# Designing a minibinder for a bacterial YqeG phosphatase

The target is a bacterial YqeG family HAD IIIA-type phosphatase.

Target sequence: MHQLCKKYSWQDIMSLQLNNHTILLDIDGVLMAHGEDIISPIILKNIEMLRKNNDIYIVSNSLSTHRIIKTSTALKIPWVDSGLKKPSIRILSFIKYDKTKPLVVIGDKILTDGLFAYRINAKALLLNRRVSQKDPLVVRVTYLIDDTIYSLCKFFFAR

Starting binder sequence: SKEEKLRKIIDKLIKKVEARGGKKNSKARKALAVLRKLQDPKALKILVKEFGRELKEFVLAFAFLAEIIEEAEKKRKKKKKR

Folding the sequences together gives this model.
Amino acid sequence: MHQLCKKYSWQDIMSLQLNNHTILLDIDGVLMAHGEDIISPIILKNIEMLRKNNDIYIVSNSLSTHRIIKTSTALKIPWVDSGLKKPSIRILSFIKYDKTKPLVVIGDKILTDGLFAYRINAKALLLNRRVSQKDPLVVRVTYLIDDTIYSLCKFFFAR
Amino acid sequence: SKEEKLRKIIDKLIKKVEARGGKKNSKARKALAVLRKLQDPKALKILVKEFGRELKEFVLAFAFLAEIIEEAEKKRKKKKKR
């Protein structure tokens, strides 16, 4: 089955016991819903555990620099200030990472995170996304389109 | 145009899904309904107007899906011919 045709829980990701990887971590739909402001204590602990044995960088398409910096500070992990959006491979040129460590993308959307992982030859770990009633309409429509792409992926590759 | 590219890619995907028996699969039928709605000229104009920034991402994502499906089909055909 294609790696983009599988969704993970946080428990699934933690059970992989990732070690010695460079992790490119999304915010919206991953750490909290787009319409939320607070990261749950369980997710905070998961990131703390992952930090022990991996290099983690926040790579977010969020338009809010404040949200990205607040998240970076709360998690004690750096963020990538590139001015670019996933799935642009140029984002990697703004990261001084250890190239001997395999790349992992943790995200929630095939259309951005999955395609980005594919383009940079990274493992893709796509989460069951976090959503909120406060998510804007543009975000909800984007989720519908991404879910459609995911359903088609599963239809073609799960047979 | 991006509009035309999206329309052509979606038409190709609809044909592939239907050829693979997608009408008999409940989740594939829901996906077909979304794809057909995106081909409606009124819906597409709204999409371009309200989601202009995202339109490039949508085109890339659907093109990517079409690409990986074609790669998988080629591999299956090679295995079966042996």

All structures and outcomes here are computed predictions, not measurements.

1. What happens when the starting binder takes L60->F, A61->M and F64->N, all in helix 4? The variant is predicted to bind far more weakly. Binder F64 lay against target L4, L115 and Y118, and A61 against target L111. Now the binder shifts, and none of the three new residues keeps a steady contact. Polar asparagine seems a poor substitute for a ring among hydrophobic neighbours, though any of the swaps could contribute.

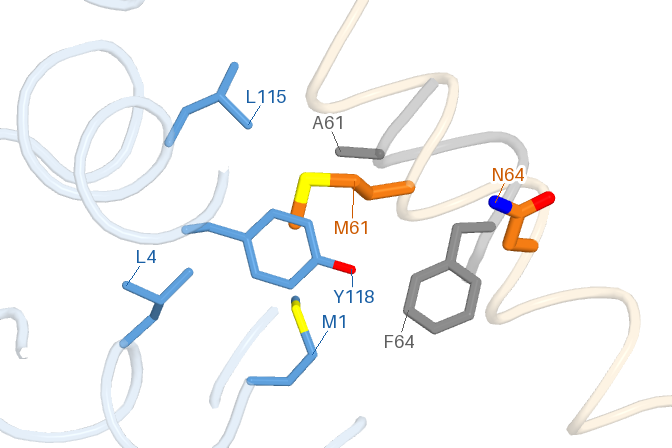
A61->M and F64->N near target M1, L4, L115 and Y118, with the old binder laid onto the new pose, old side chains gray, new ones orange and target residues blue. Dashes in these pictures mark polar contacts in a single prediction; some don't hold up in repeat predictions, and the text doesn't count them.

2. How does the binder fare with R20->L in helix 1 and F51->E in a loop? It comes out far behind in the prediction, with no reliable placement on the target, so the new contacts are unknown. Binder R20 rested on target F155 and F156 and hydrogen-bonded to the F156 backbone, while F51 covered target V138 and V141. Leucine's side chain cannot make that bond, and glutamate is ill suited to covering valines.

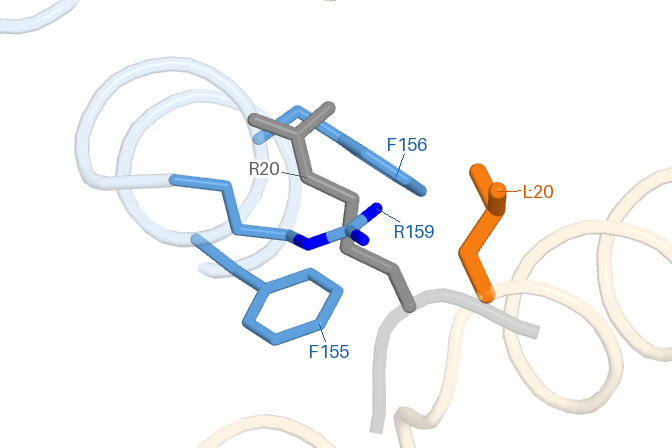
R20->L with target F155, F156 and R159.

3. What about pairing F51->A with L60->F? A much weaker binder is expected. Binder F60 reaches target R119, which leucine only grazed, but A51 gives up target V138 and V141, and binder F58 loses target I145. The new contact apparently does not make up for the lost hydrophobic cover.

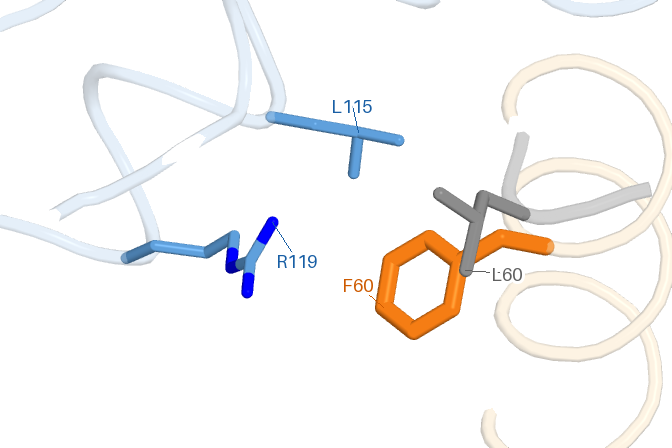
L60->F with target L115 and R119.

4. Does F62->M, alone in helix 4, make a difference? It is predicted to be very harmful. The binder's ring sat against target I145 and I149, whereas methionine finds no steady partner. The pose moves, and binder F58, F64 and L65 each lose a contact. Both side chains are hydrophobic, so the ring's bulk and rigidity probably matter.

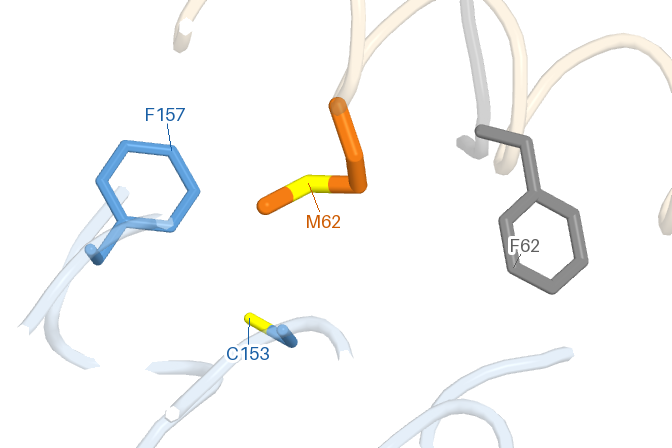
F62->M with target C153 and F157, the old binder laid onto the new pose.

5. What does one methyl group do, added by G21->A in the loop after helix 1? The variant falls far behind in the prediction. Binder A21 meets target F155, which glycine only brushed, but the binder shifts and its V17 and A28 both lose that ring. Glycine may leave needed room or allow a turn that alanine resists.

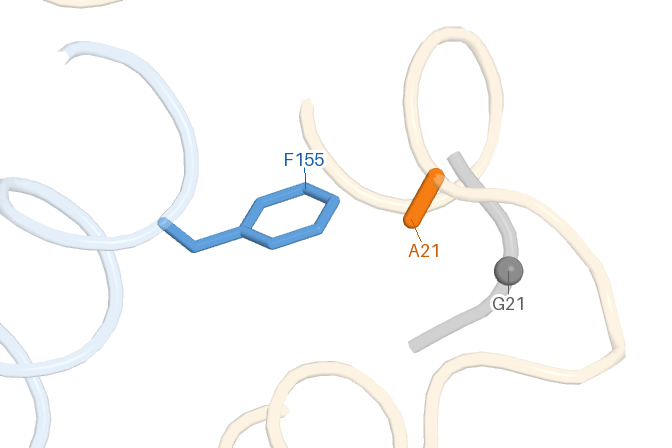
G21->A with target F155, the old binder laid onto the new pose.

6. Suppose V17->I and R20->A in helix 1 accompany E54->K in helix 4? Predicted binding is much weaker. Binder positions 17 and 20 both lose target F155, and A20 lacks arginine's hydrogen bond to target F156. Binder K54 only skims the target. New links to target R159, including a backbone hydrogen bond from A20 and a salt bridge from binder E73, do not seem to compensate.

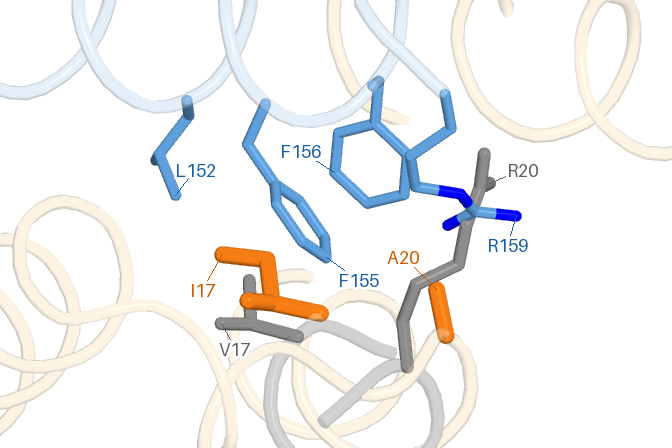
R20->A and V17->I with target L152, F155, F156 and R159, the old binder laid onto the new pose.

7. What is the effect of I68->H in helix 4? The variant is predicted to bind more tightly and becomes the working design. Isoleucine touched only target F157. Histidine keeps that contact, adds target M1 and Y118, and hydrogen-bonds to Y118. A ring with polar nitrogens plausibly suits a tyrosine neighbour, enough to outweigh the contacts that binder L65 and A72 lose.

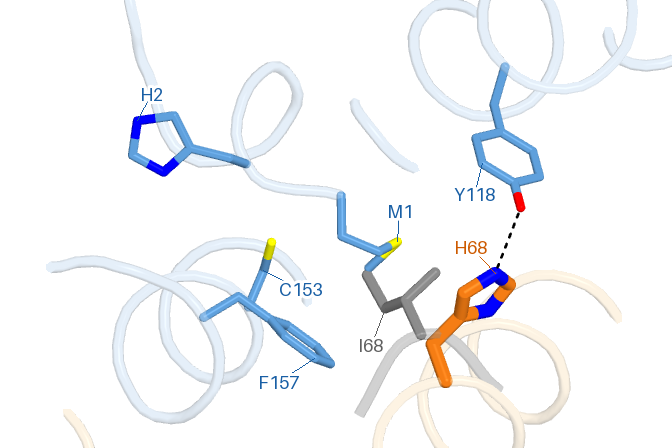
I68->H with target M1, H2, Y118, C153 and F157.

8. How does this design respond to K16->F and R20->K in helix 1, with L38->A in helix 2? It is expected to be a far weaker binder. Binder F16 touches target F156 as lysine did, and A38 only grazes target I145. Binder K20 keeps the charge but loses target F155 and the hydrogen bond to F156, and the pose shifts. Charge alone may not replace arginine's flat, hydrogen-bonding tip, although the swap is not isolated.

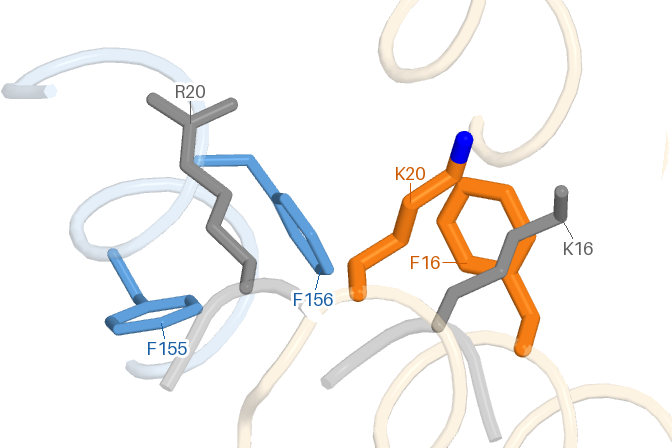
R20->K and K16->F with target F155 and F156.

9. What follows from A72->G, further along helix 4? The swap is predicted to be strongly harmful. Alanine had only slight contact with target F157, and glycine has no steady one. Elsewhere, binder F64 loses target L4 and H68 loses its packing against target Y118. Glycine tends to destabilize helices, so it may loosen the segment that presents these rings.

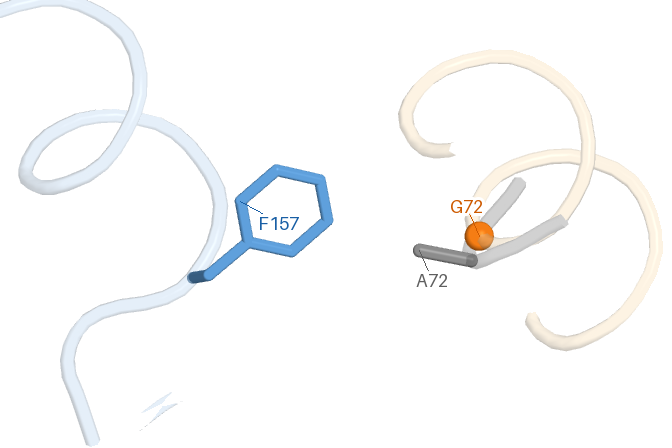
A72->G with target F157.

10. Where do E57->W, A61->Y and F62->V leave helix 4? The variant comes out far behind in the prediction. Binder W57 reaches target P87, and Y61 spreads across target I110, L111, L115 and I149. However, V62 loses target I145 and I149, and binder F58 and L65 each lose a partner. This fits a need for F62, though the two new rings might also crowd the interface.

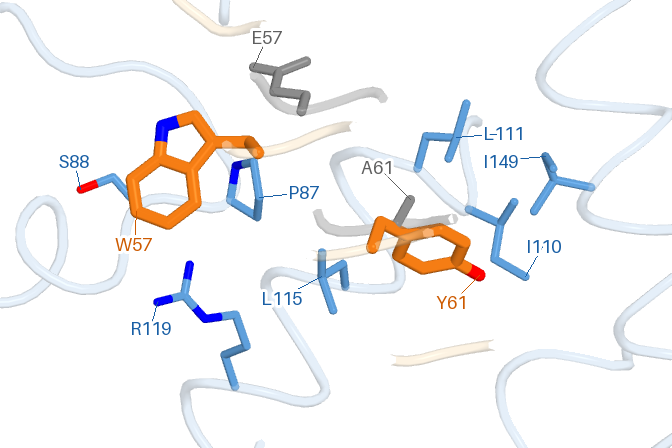
E57->W and A61->Y with target P87, I110, L111, L115 and I149, the old binder laid onto the new pose.

11. And E57->Q by itself? It is predicted to be harmless, with no clear gain, and the working design stays as it is. The binder's glutamate hovered at the edge of target N61, K86, L111 and T112. Neutral glutamine settles against L111, apparently too small a change to count.

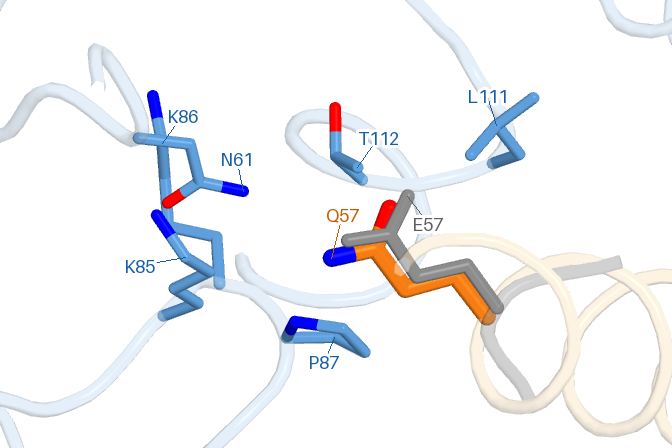
E57->Q with target N61, K85, K86, P87, L111 and T112.

12. What comes of V17->T in helix 1 together with F64->W in helix 4? A stronger binder is expected, and both swaps enter the working design. Binder W64 retains target M1, L4, L115 and Y118 and adds I110. Binder T17, similar in shape to valine, keeps target F155 and F156 and picks up L152. The larger ring may fill its hydrophobic site better, but the credit cannot be divided between the swaps.

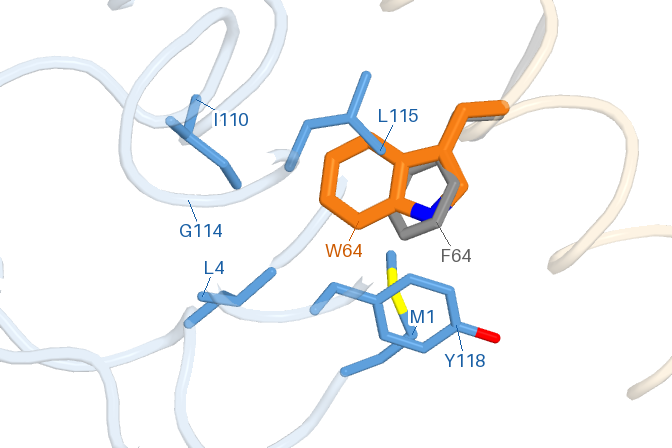
F64->W with target M1, L4, I110, G114, L115 and Y118.

13. How do W64->M and I69->L play out in helix 4? This pair is predicted to bind much more weakly. Binder L69 meets target F156 and F157 just as isoleucine did. Binder M64 keeps target L115 and gains R119, but abandons M1, L4, I110 and Y118. That points to position 64 as the likelier cause, since a slender chain covers less than a broad ring.

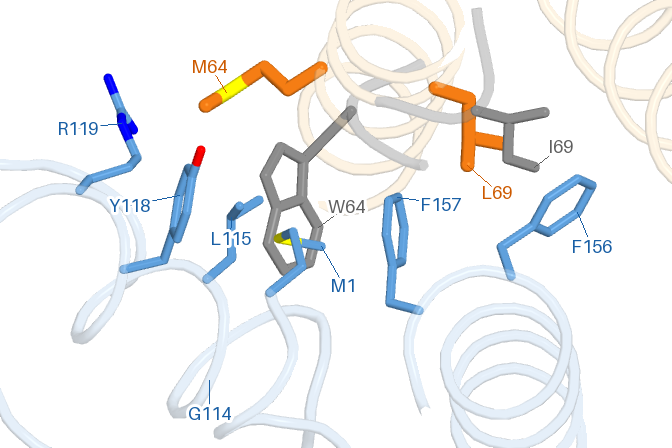
W64->M and I69->L with target M1, L115, Y118, R119, F156 and F157.

14. What if K16->F in helix 1 is combined with L65->P in helix 4? The prediction puts it far behind. Binder F16 sits more fully on target F156, but P65 loses leucine's contacts with target L152 and C153. Proline lacks the backbone hydrogen that a helix needs, and distortion could explain why binder F51 and F58 also lose contacts.

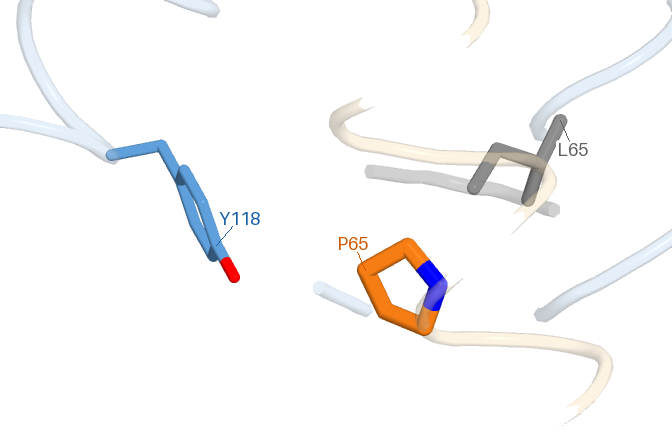
L65->P with target Y118, the old binder laid onto the new pose.

15. Does L47->F in helix 3 change anything? Predicted binding is about the same, and the swap is not kept. The binder's leucine had no steady target partner, while phenylalanine reaches target I145. Binder F58 and F62 already cover that residue, so another ring may add little.

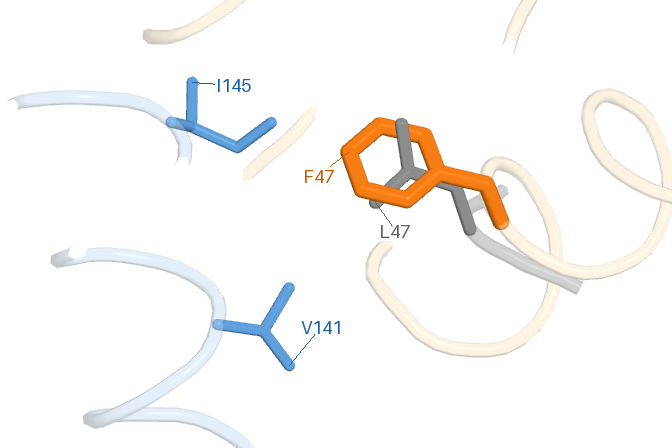
L47->F with target V141 and I145.

16. What results from F51->A in the loop plus W64->G and L65->M in helix 4? The combination is predicted to be severely harmful. Binder A51 and G64 lose all the steady contacts of the rings they replace, and M65 leaves target L152 and C153 to graze L4. The pose shifts, bringing binder R20 near the like charge of target R159. Stripping two hydrophobic patches at once probably accounts for much of the loss.

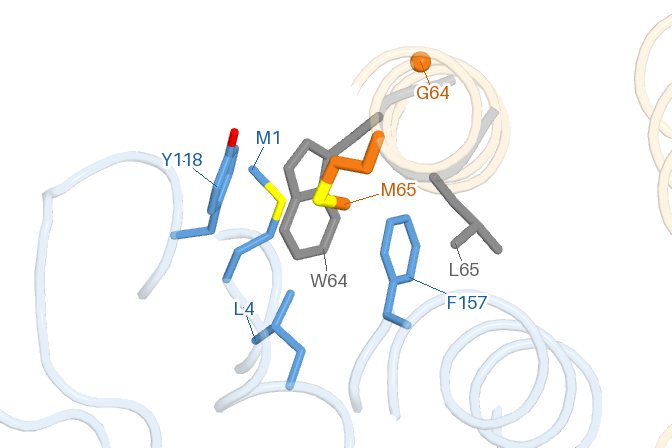
L65->M and W64->G with target M1, L4, Y118 and F157, the old binder laid onto the new pose.

17. What happens when I46->K and L47->F in helix 3 join E57->Q in helix 4? The variant comes out ahead in the prediction, and all three swaps are carried forward. Binder F47 meets target I145. Binder Q57 extends from target T112 to P87 and L111, and hydrogen-bonds to the L111 backbone, as an amide can. Position 46 has no steady target contact before or after. L47->F and E57->Q each made little difference alone, the latter in an earlier design, so the gain may depend on the combination or on an indirect effect of K46.

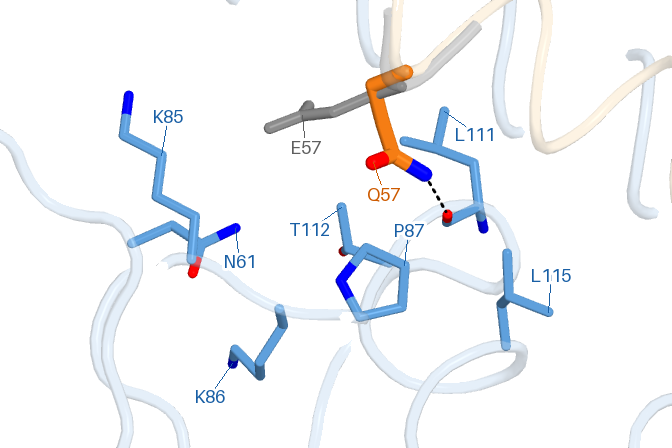
E57->Q with target N61, K86, P87, L111, T112 and L115.

18. How does the working design take R20->Q in helix 1 and F62->L in helix 4? It is expected to bind far more weakly. Binder Q20 still touches target F155 and F156 but lacks the hydrogen bond, while L62 keeps target I149 and loses I145. Binder Q57 also loses its packing and hydrogen bond with target L111. Both replacements seem to do only part of the original job.

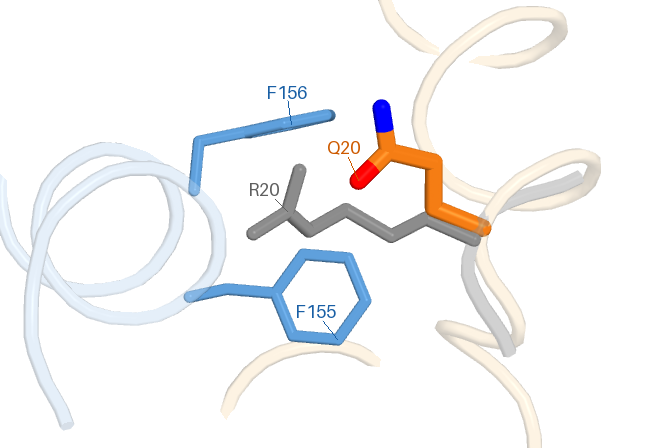
R20->Q with target F155 and F156.

The best design overall is variant 17, predicted to bind far more tightly than the start. It carries V17->T, I46->K, L47->F, E57->Q, F64->W and I68->H.

Final binder sequence: SKEEKLRKIIDKLIKKTEARGGKKNSKARKALAVLRKLQDPKALKKFVKEFGRELKQFVLAFAWLAEHIEEAEKKRKKKKKR

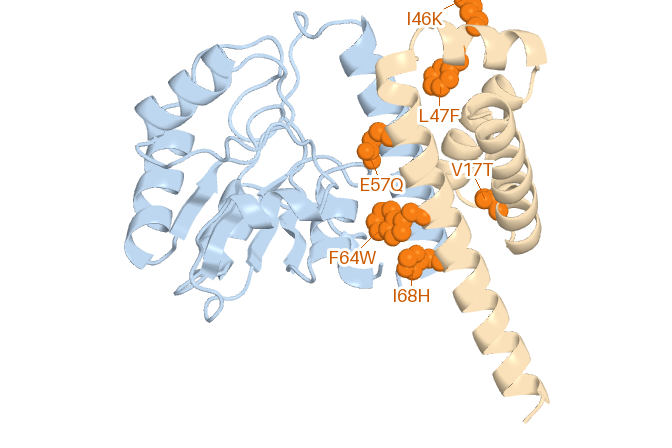
The final complex, with the target pale blue, the binder pale orange and the side chains that differ from the start as orange spheres.

The predictions favor a binder that covers this target's hydrophobic surface with rings, mostly from helix 4. Binder position 62 prefers phenylalanine against target I145 and I149. Position 64 suits a large aromatic, with tryptophan spanning target M1, L4, I110, L115 and Y118. Position 68 favors histidine, which both packs and hydrogen-bonds at target Y118. Binder F51 over target V138 and V141, and L65 over target L152 and C153, also look worth keeping, although they were only changed alongside other residues.

Around this core, the favored design hydrogen-bonds to the target backbone through binder R20 at target F156 and binder Q57 at target L111. Every variant lacking R20 falls far behind in the prediction, though each has other swaps too. Valine or threonine at binder position 17 maintains cover of target F155.

The predictions argue against shrinking the interface rings, putting glycine or proline into helix 4, or enlarging binder G21 even to alanine. An added contact tends to bring little when it disturbs those already in place.